The target is a bacterial GrpB family protein. Its site combines strands bearing aromatic and histidine side chains with surrounding helices and loops that carry many charges.

Target sequence: MRRIDVVDYRPEWPNEYRHEEGRLTSTLGECLVAVHHIGSTSVPGLAAKPVIDILLEVRDLEELDTYDSAMARLGYEVMGEFGIERRRFYRKGGDQRTHHVHAFPAGDEHVTRHLAFRDYLIAHPEVADEYDRLKRKIADEYRTDSDGYCGAKNDFVVHHEYLALAWFSNRTHTL

The starting design is a 63-residue minibinder with three helices: LPKPDKKLSSWHELKAFAREYVKQAKEAGVPYDEARDEILYNFDGRLEDEDSVEDMIKELYKE

Predicted starting complex, target first:
């Protein structure tokens, strides 16, 4: 039986991200086009699983593959696509997960999708507060049922991802 | 083996698909890792949910 590990927002999460960003940047050199903090730990004040999600934009996935040993030396398991075409997935911390790294070619639609959702929640604190309350309520009801937790929040997330993408697109057009 | 018409974004649709897929995959002798990857390829969910999807599929394989 798996426990849901949703915790209050931790002010140290931005620093944890920045430290790992530095290690990734030093390791991947010119292959790395951009690095982003994504997911719920990237939204101040939002309850989240304490796993730092990092999104990489790389210039070439085959070039990135030549760094598998270097990623392993940083403590990452190399997972390949793991069900998402044109992704490289890496995870750190074993059963006590600390970081997830998701790499895509620069400009991939997954980059826009996840940045839009992050920026939308940051720009709309009332939506972020609603999501925070939902997560806490559901986490208490489904503490030992990860499947039930994911199912209960899914409608909220799908709706607001759609709104976030529309908002993000209109923001760029009004400039 | 079953395949949806398009990628699934609903957790409930994904679970229903995964349950049927795993049933047929076990009958066909498909190993867990291979079935997991195929189910994940049919999901258009959030990146942070993948541990939960993996856990759900593992539990279905135990049934």
């Amino acid at each position: 039986m798996r426990r849901i590990d949703v915790v209050d927002y931790r002010p140290e999460w931005p620093n944890e991200y920045r430290h790992e960003e530095g290690r990734l940047t030093s390791t991947l050199g010119e292959c790395l086009v951009a690095v982003h903090h994504i997911g719920s730990t990237s939204v101040p004040g939002l309850a989240a699983k304490p796993v730092i999600d990092i999104l990489l934009e790389v210039r070439d996935l085959e070039e990135l593959d030549t760094y598998d040993s270097a990623m392993a030396r940083l403590g990452y398991e190399v997972m390949g696509e793991f069900g998402i075409e044109r992704r490289r997935f890496y995870r750190k911390g074993g059963d006590q997960r600390t970081h997830h790294v998701h790499a895509f070619p620069a400009g991939d639609e997954h980059v826009t999708r996840h940045l839009a959702f992050r920026d939308y929640l940051i720009a709309h604190p009332e939506v972020a507060d609603e999501y925070d309350r939902l997560k806490r309520k559901i986490a208490d009801e489904y503490r030992t049922d990860s499947d039930g937790y994911c199912g209960a929040k899914n409608d909220f997330v799908v709706h607001h991802e759609y709104l976030a993408l529309a908002w993000f697109s209109n923001r760029t057009h009004t400039l | 083996l079953p395949k949806p018409d398009k990628k699934l974004s609903s957790w409930h649709e994904l679970k229903a698909f995964a349950r049927e897929y795993v049933k047929q995959a076990k009958e066909a002798g498909v190993p867990y890792d291979e079935a997991r990857d195929e189910i994940l390829y049919n999901f258009d969910g959030r990146l942070e949910d993948e541990d939960s999807v993996e856990d759900m599929i593992k539990e279905l394989y135990k049934e």

All structures here are computed rather than measured, as is every judgment that a mutation strengthens, weakens or preserves binding.

## Mutant 1: R36T and Y41S

R36T and Y41S, both in helix 2, are together predicted to be deleterious. Threonine still touches target F82. Serine makes a backbone hydrogen bond with target G83, but gives up the tyrosine's hydrogen bond to E81 and its packing along G83, I84 and E85. Neither mutation can be blamed alone.

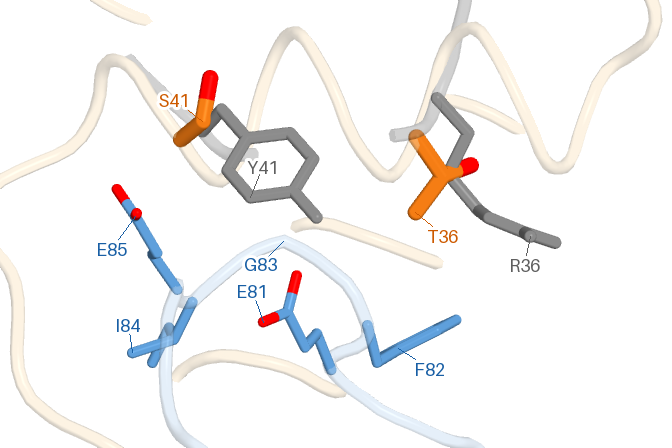
Y41S and R36T beside target E81 to E85, with old side chains gray, new ones orange and target residues blue. Dashes in these pictures mark polar contacts in a single prediction; the text counts only contacts that most of the models share.

## Mutant 2: S10F

S10F comes out behind the starting design in the prediction. Both side chains, just before helix 1, only graze target N154. The cost may be indirect: binder W11 loses a hydrogen bond to target D147, and binder D44 its salt bridge with target R113.

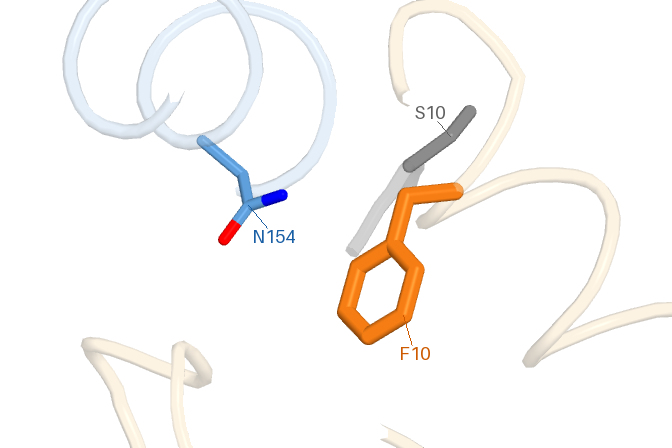
S10F beside target N154.

## Mutant 3: E50I and E59K

E50I with E59K is predicted to be beneficial, and becomes the best design so far. In helix 3, position 50 trades a salt bridge with target R87 for packing against F82 and F89, while binder K59 hardly reaches the target. A nonpolar side chain plausibly suits those two rings, although the pairing leaves the credit uncertain.

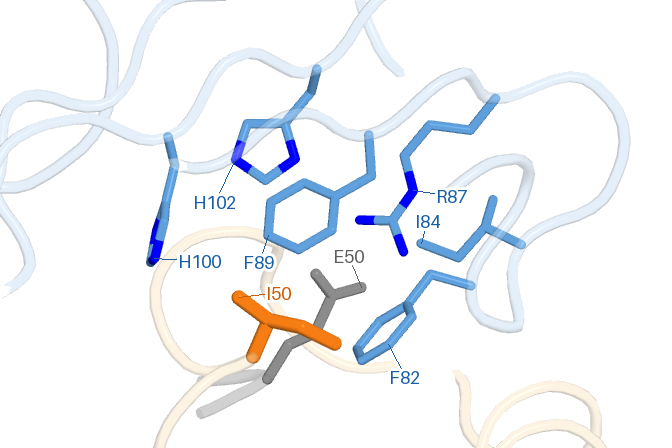
E50I among target F82, R87 and F89.

## Mutant 4: E48G

E48G is expected to give a weaker binder. In the loop between helices 2 and 3, the glutamate rests on target G39 and hydrogen-bonds to S40, despite the like charge of target D53 nearby. Glycine holds no lasting contact, and its flexibility may also loosen the loop.

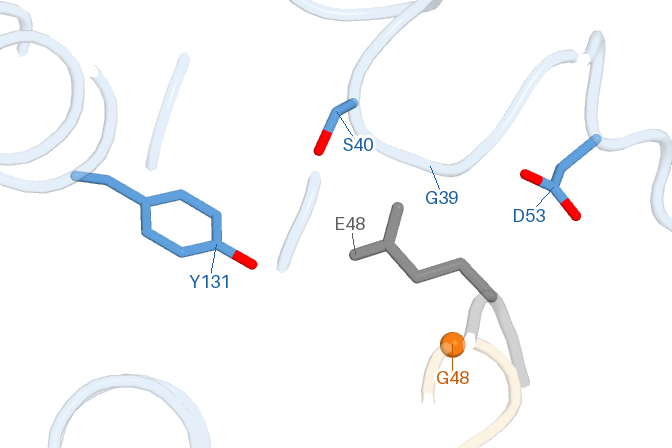
E48G near target G39, S40 and D53.

## Mutant 5: D44K

D44K comes out ahead in the prediction and is carried forward. This loop residue gives up a salt bridge and a backbone hydrogen bond with target R113, and simply lies against it. Bringing two positive residues together does not explain a gain. Adjustments elsewhere might: binder D37 now meets target F82 and G83, and binder L47 reaches target H110.

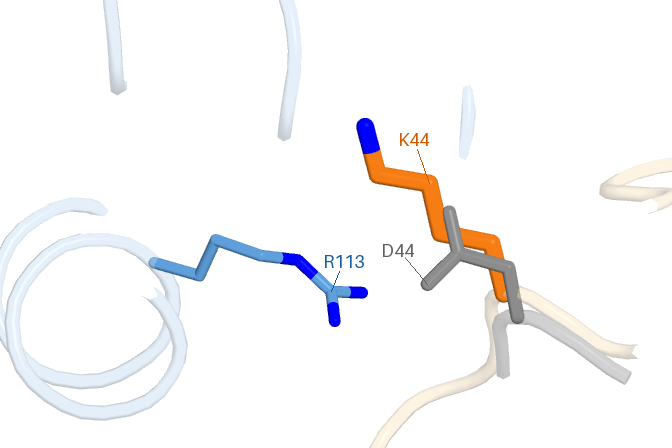
D44K beside target R113.

## Mutant 6: L40A

L40A is predicted to be deleterious. From helix 2, leucine covers target F82 and G83, whereas alanine reaches only G83. The position probably needs enough nonpolar bulk to meet the aromatic ring.

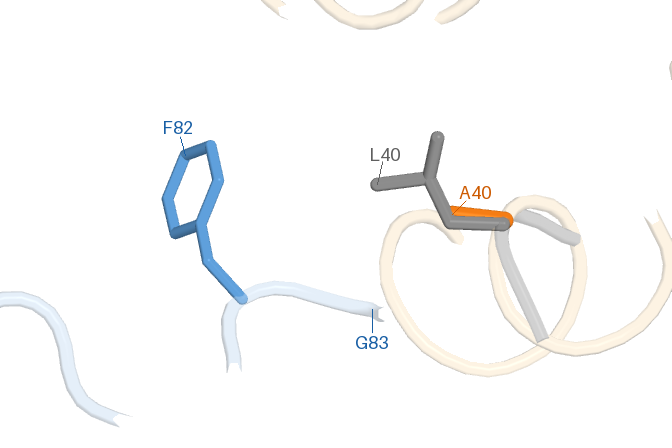
L40A facing target F82 and G83.

## Mutant 7: R46P

R46P is predicted to be neutral and is not kept. Proline in this loop retains contact with target V157, but loses H114, F117 and a salt bridge with E161. It also removes a positive charge near target R113, and binder E48 regains hydrogen bonds to target S40, so gains and losses may cancel.

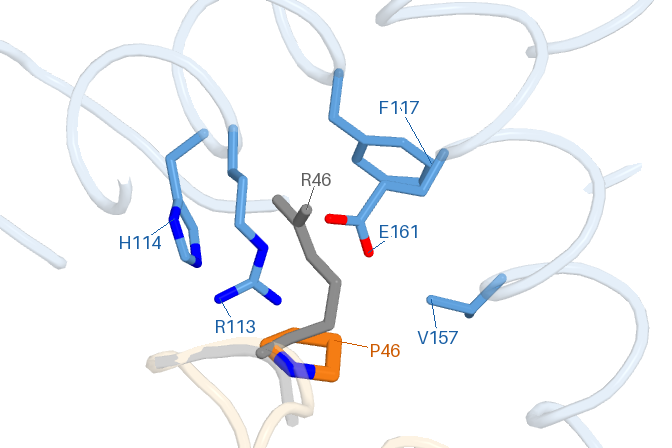
R46P among target R113, H114, F117, V157 and E161.

## Mutant 8: E48L and E54F

E48L with E54F falls far behind in the prediction. Beforehand, binder E48 touches target G39 and hydrogen-bonds to H114, while binder E54, in helix 3, lies against target F82 and pairs with R91. Nonpolar replacements cannot make such polar side-chain interactions, but the mutant cannot be placed reliably on the target, so the cause remains open.

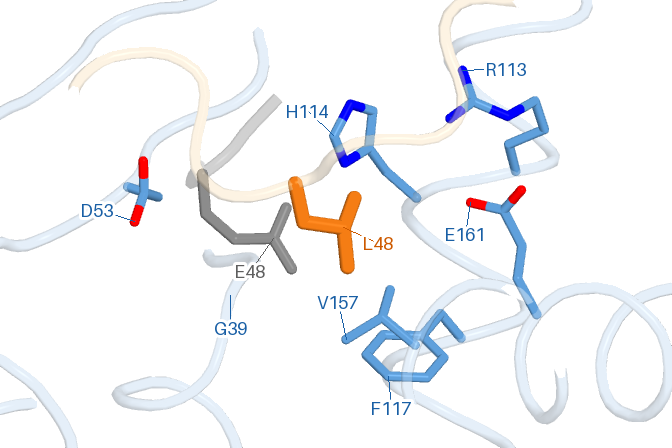
E48L with target G39, D53 and H114.

## Mutant 9: L40I

With L40I, the design is expected to be a stronger binder, and it becomes the best design so far. Isoleucine touches the same target residues, F82 and G83, while neighboring binder Y41 loses contacts with target E81 and I84. The branched shape may fit better, but the contacts do not explain the gain.

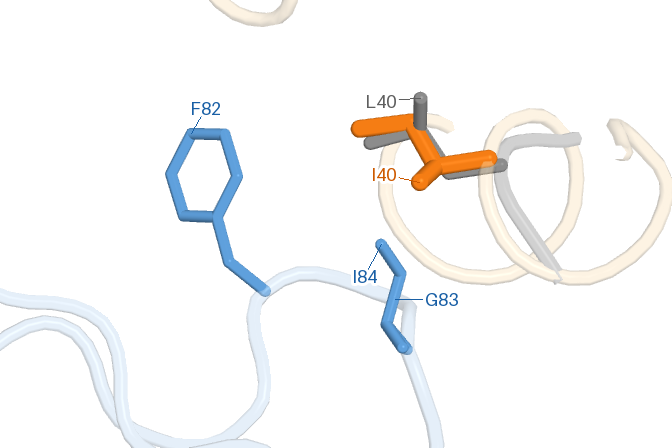
L40I against target F82, G83 and I84.

## Mutant 10: L47P and S52D

Together, L47P and S52D are predicted to be strongly deleterious. The loop leucine nestles among target H102, F104, H110 and H114, with a backbone hydrogen bond to H114. Proline picks up target I38 but loses F104, H110 and that bond, perhaps because its ring is short and constrains the backbone. In helix 3, binder D52 replaces hydrogen bonds to target K49 and S146 with a salt bridge to K49.

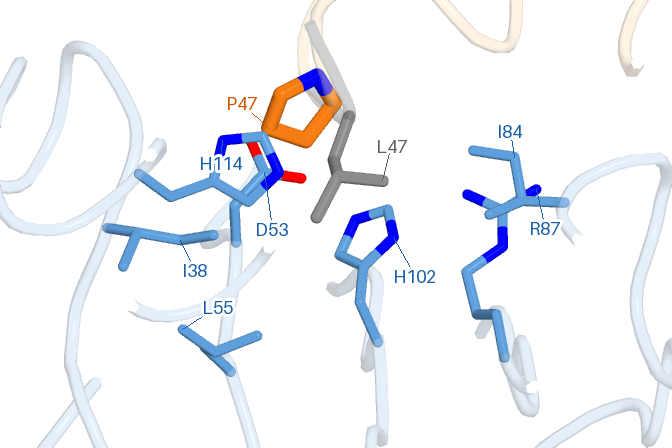
L47P among target I38, H102 and H114.

## Mutant 11: K15H

K15H comes out level in the prediction, and lysine stays. Histidine in helix 1 only brushes target D147, where lysine forms a salt bridge. That bridge appears dispensable, as charge pairs exposed to water often are.

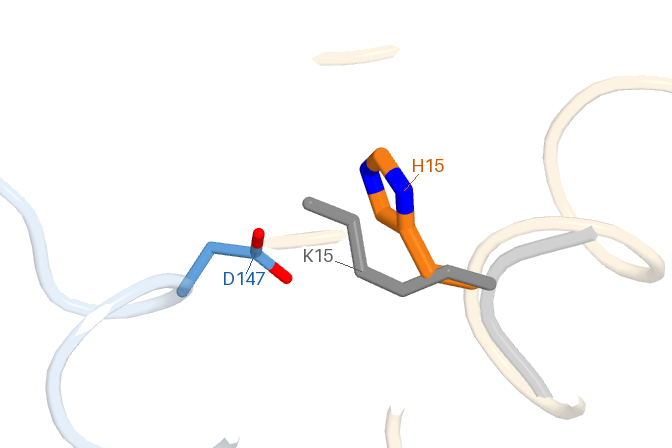
K15H beside target D147.

## Mutant 12: Y41R and K44W

Y41R with K44W is predicted to be neutral, and neither is kept. Arginine preserves the backbone hydrogen bond with target G83 but leaves E85. Tryptophan spreads over target E109, H110 and R113, where lysine touches only R113. The wider contact brings no net gain, though one mutation could mask the other.

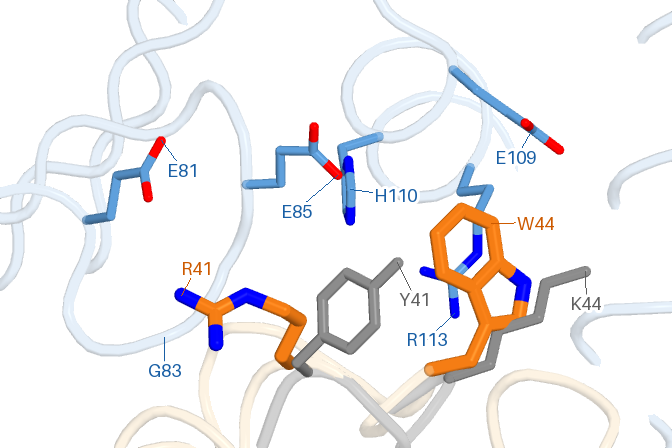
Y41R and K44W with target G83, E85, E109, H110 and R113.

## Mutant 13: S52D

S52D alone is expected to bind about as well as the best design so far, which keeps serine. Aspartate again exchanges hydrogen bonds to target K49 and S146 for a salt bridge with K49, and still touches C150. This apparently even trade points to L47P as the main liability in mutant 10.

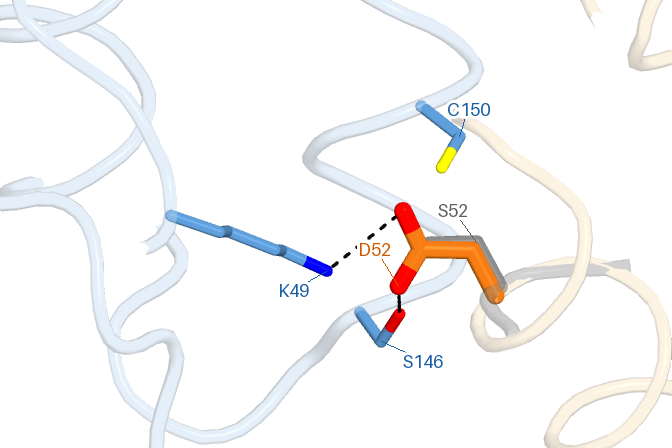
S52D near target K49, S146 and C150.

## Mutant 14: I50A and K59R

I50A with K59R ties in the prediction and is not carried forward. Alanine loses target F82 but keeps F89, and position 59 shifts its salt bridge from target D145 to D147. New interactions elsewhere, including a salt bridge from binder D51 to target R91, may offset the smaller side chain.

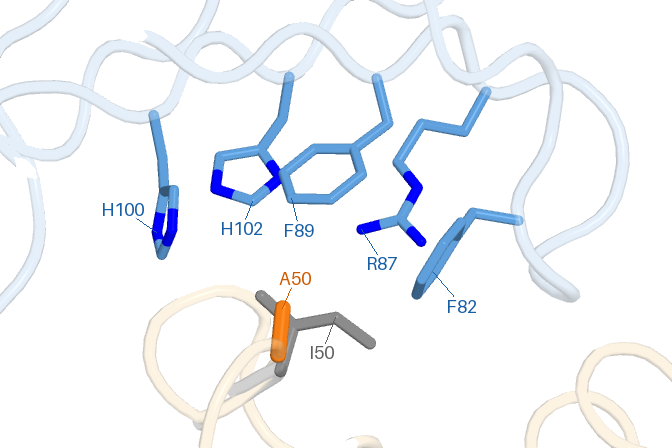
I50A near target F82 and F89.

## Mutant 15: Y41L

Y41L is predicted to be neutral, so tyrosine stays. Leucine preserves both the backbone hydrogen bond with target G83 and the packing against E85. In this background, the aromatic ring and its hydroxyl seem unnecessary.

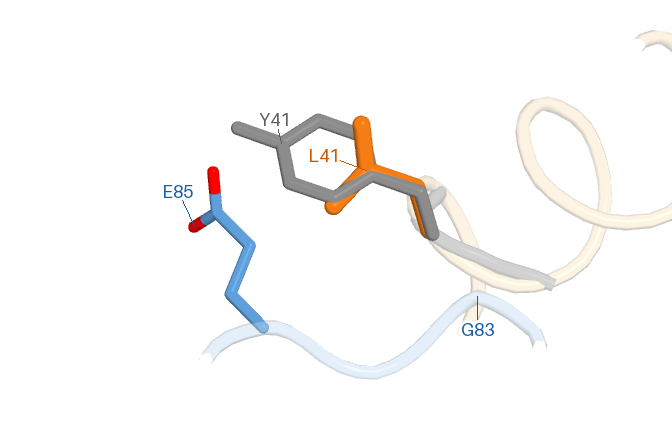
Y41L beside target G83 and E85.

## Mutant 16: W11Q

W11Q is expected to give a much weaker binder. The helix 1 tryptophan lies across target D147, C150, G151 and N154, with hydrogen bonds to D147 and N154. The glutamine mutant has no dependable modelled placement. A broad, flat ring probably suits this stretch of target helix, where glycine leaves room for a close approach.

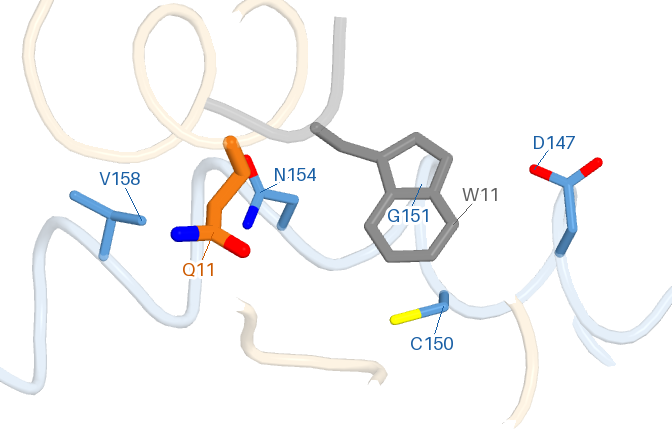
W11Q, laid onto the earlier design's pose, with target D147, C150, G151 and N154.

## Mutant 17: L47I

L47I comes out far behind in the prediction. Isoleucine touches target I84 and H114, but loses H102, F104, H110 and the backbone hydrogen bond to H114. As with proline, being nonpolar is not enough. This pocket seems to need leucine's shape, which branches farther from the backbone.

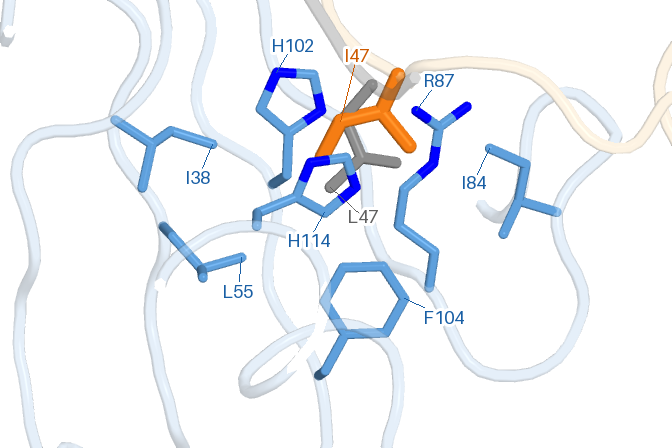
L47I among target I84, H102, F104 and H114.

## Mutant 18: I50L

I50L is predicted to be deleterious. Leucine meets target I84 instead of F82 and F89, and binder D51 loses its hydrogen bond to target H100. Since the tolerated alanine mutant keeps F89, reaching that ring may matter more than size.

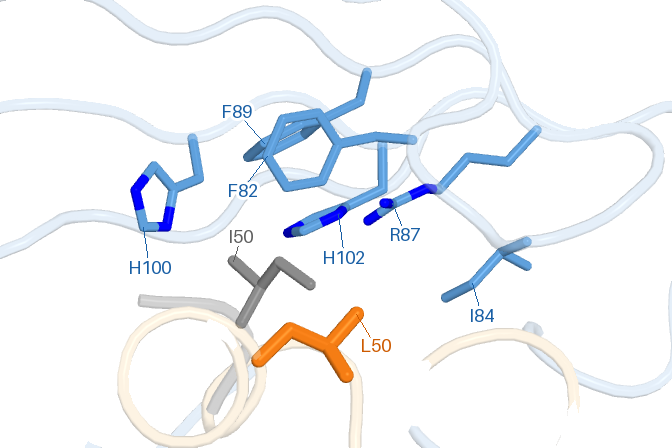
I50L among target F82, I84, F89 and H100.

## The best design and what the target wants

The best design overall is mutant 9, which carries L40I, D44K, E50I and E59K and is expected to be a far stronger binder than the start.

Final sequence: LPKPDKKLSSWHELKAFAREYVKQAKEAGVPYDEARDEIIYNFKGRLEDIDSVEDMIKKLYKE

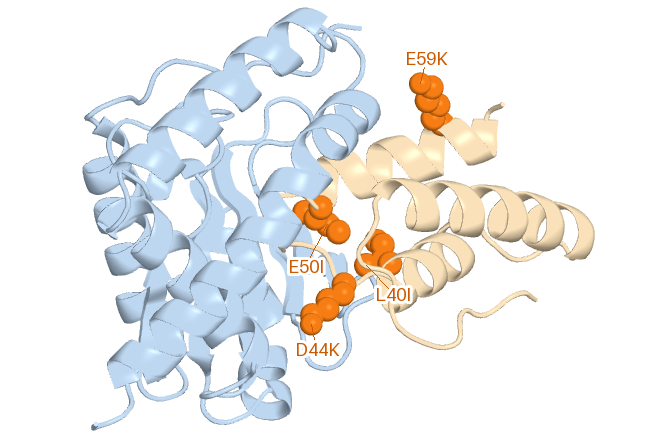
The whole final complex, with the target pale blue, the binder pale orange and the side chains that differ from the start as orange spheres.

The predictions favor an interface carried by two binder residues: tryptophan at 11, lying on the target helix from D147 to N154, and leucine at 47, among target H102, F104, H110 and H114. They also favor nonpolar contact around target F82 and F89, with isoleucine at binder position 40 ahead of leucine, and leucine ahead of alanine. At binder position 50, isoleucine is preferred to leucine, while alanine is tolerated alongside K59R. In the binder's loop, lysine is favored over aspartate at 44, and glutamate over glycine at 48.

Binder positions 15, 41, 46 and 52 each accept a substitution with little predicted change, and a salt bridge alone is a poor guide to outcome. The predictions weigh most heavily against W11Q, isoleucine or proline at 47, and the combination of E48L and E54F, and more moderately against S10F and the pairing of R36T with Y41S.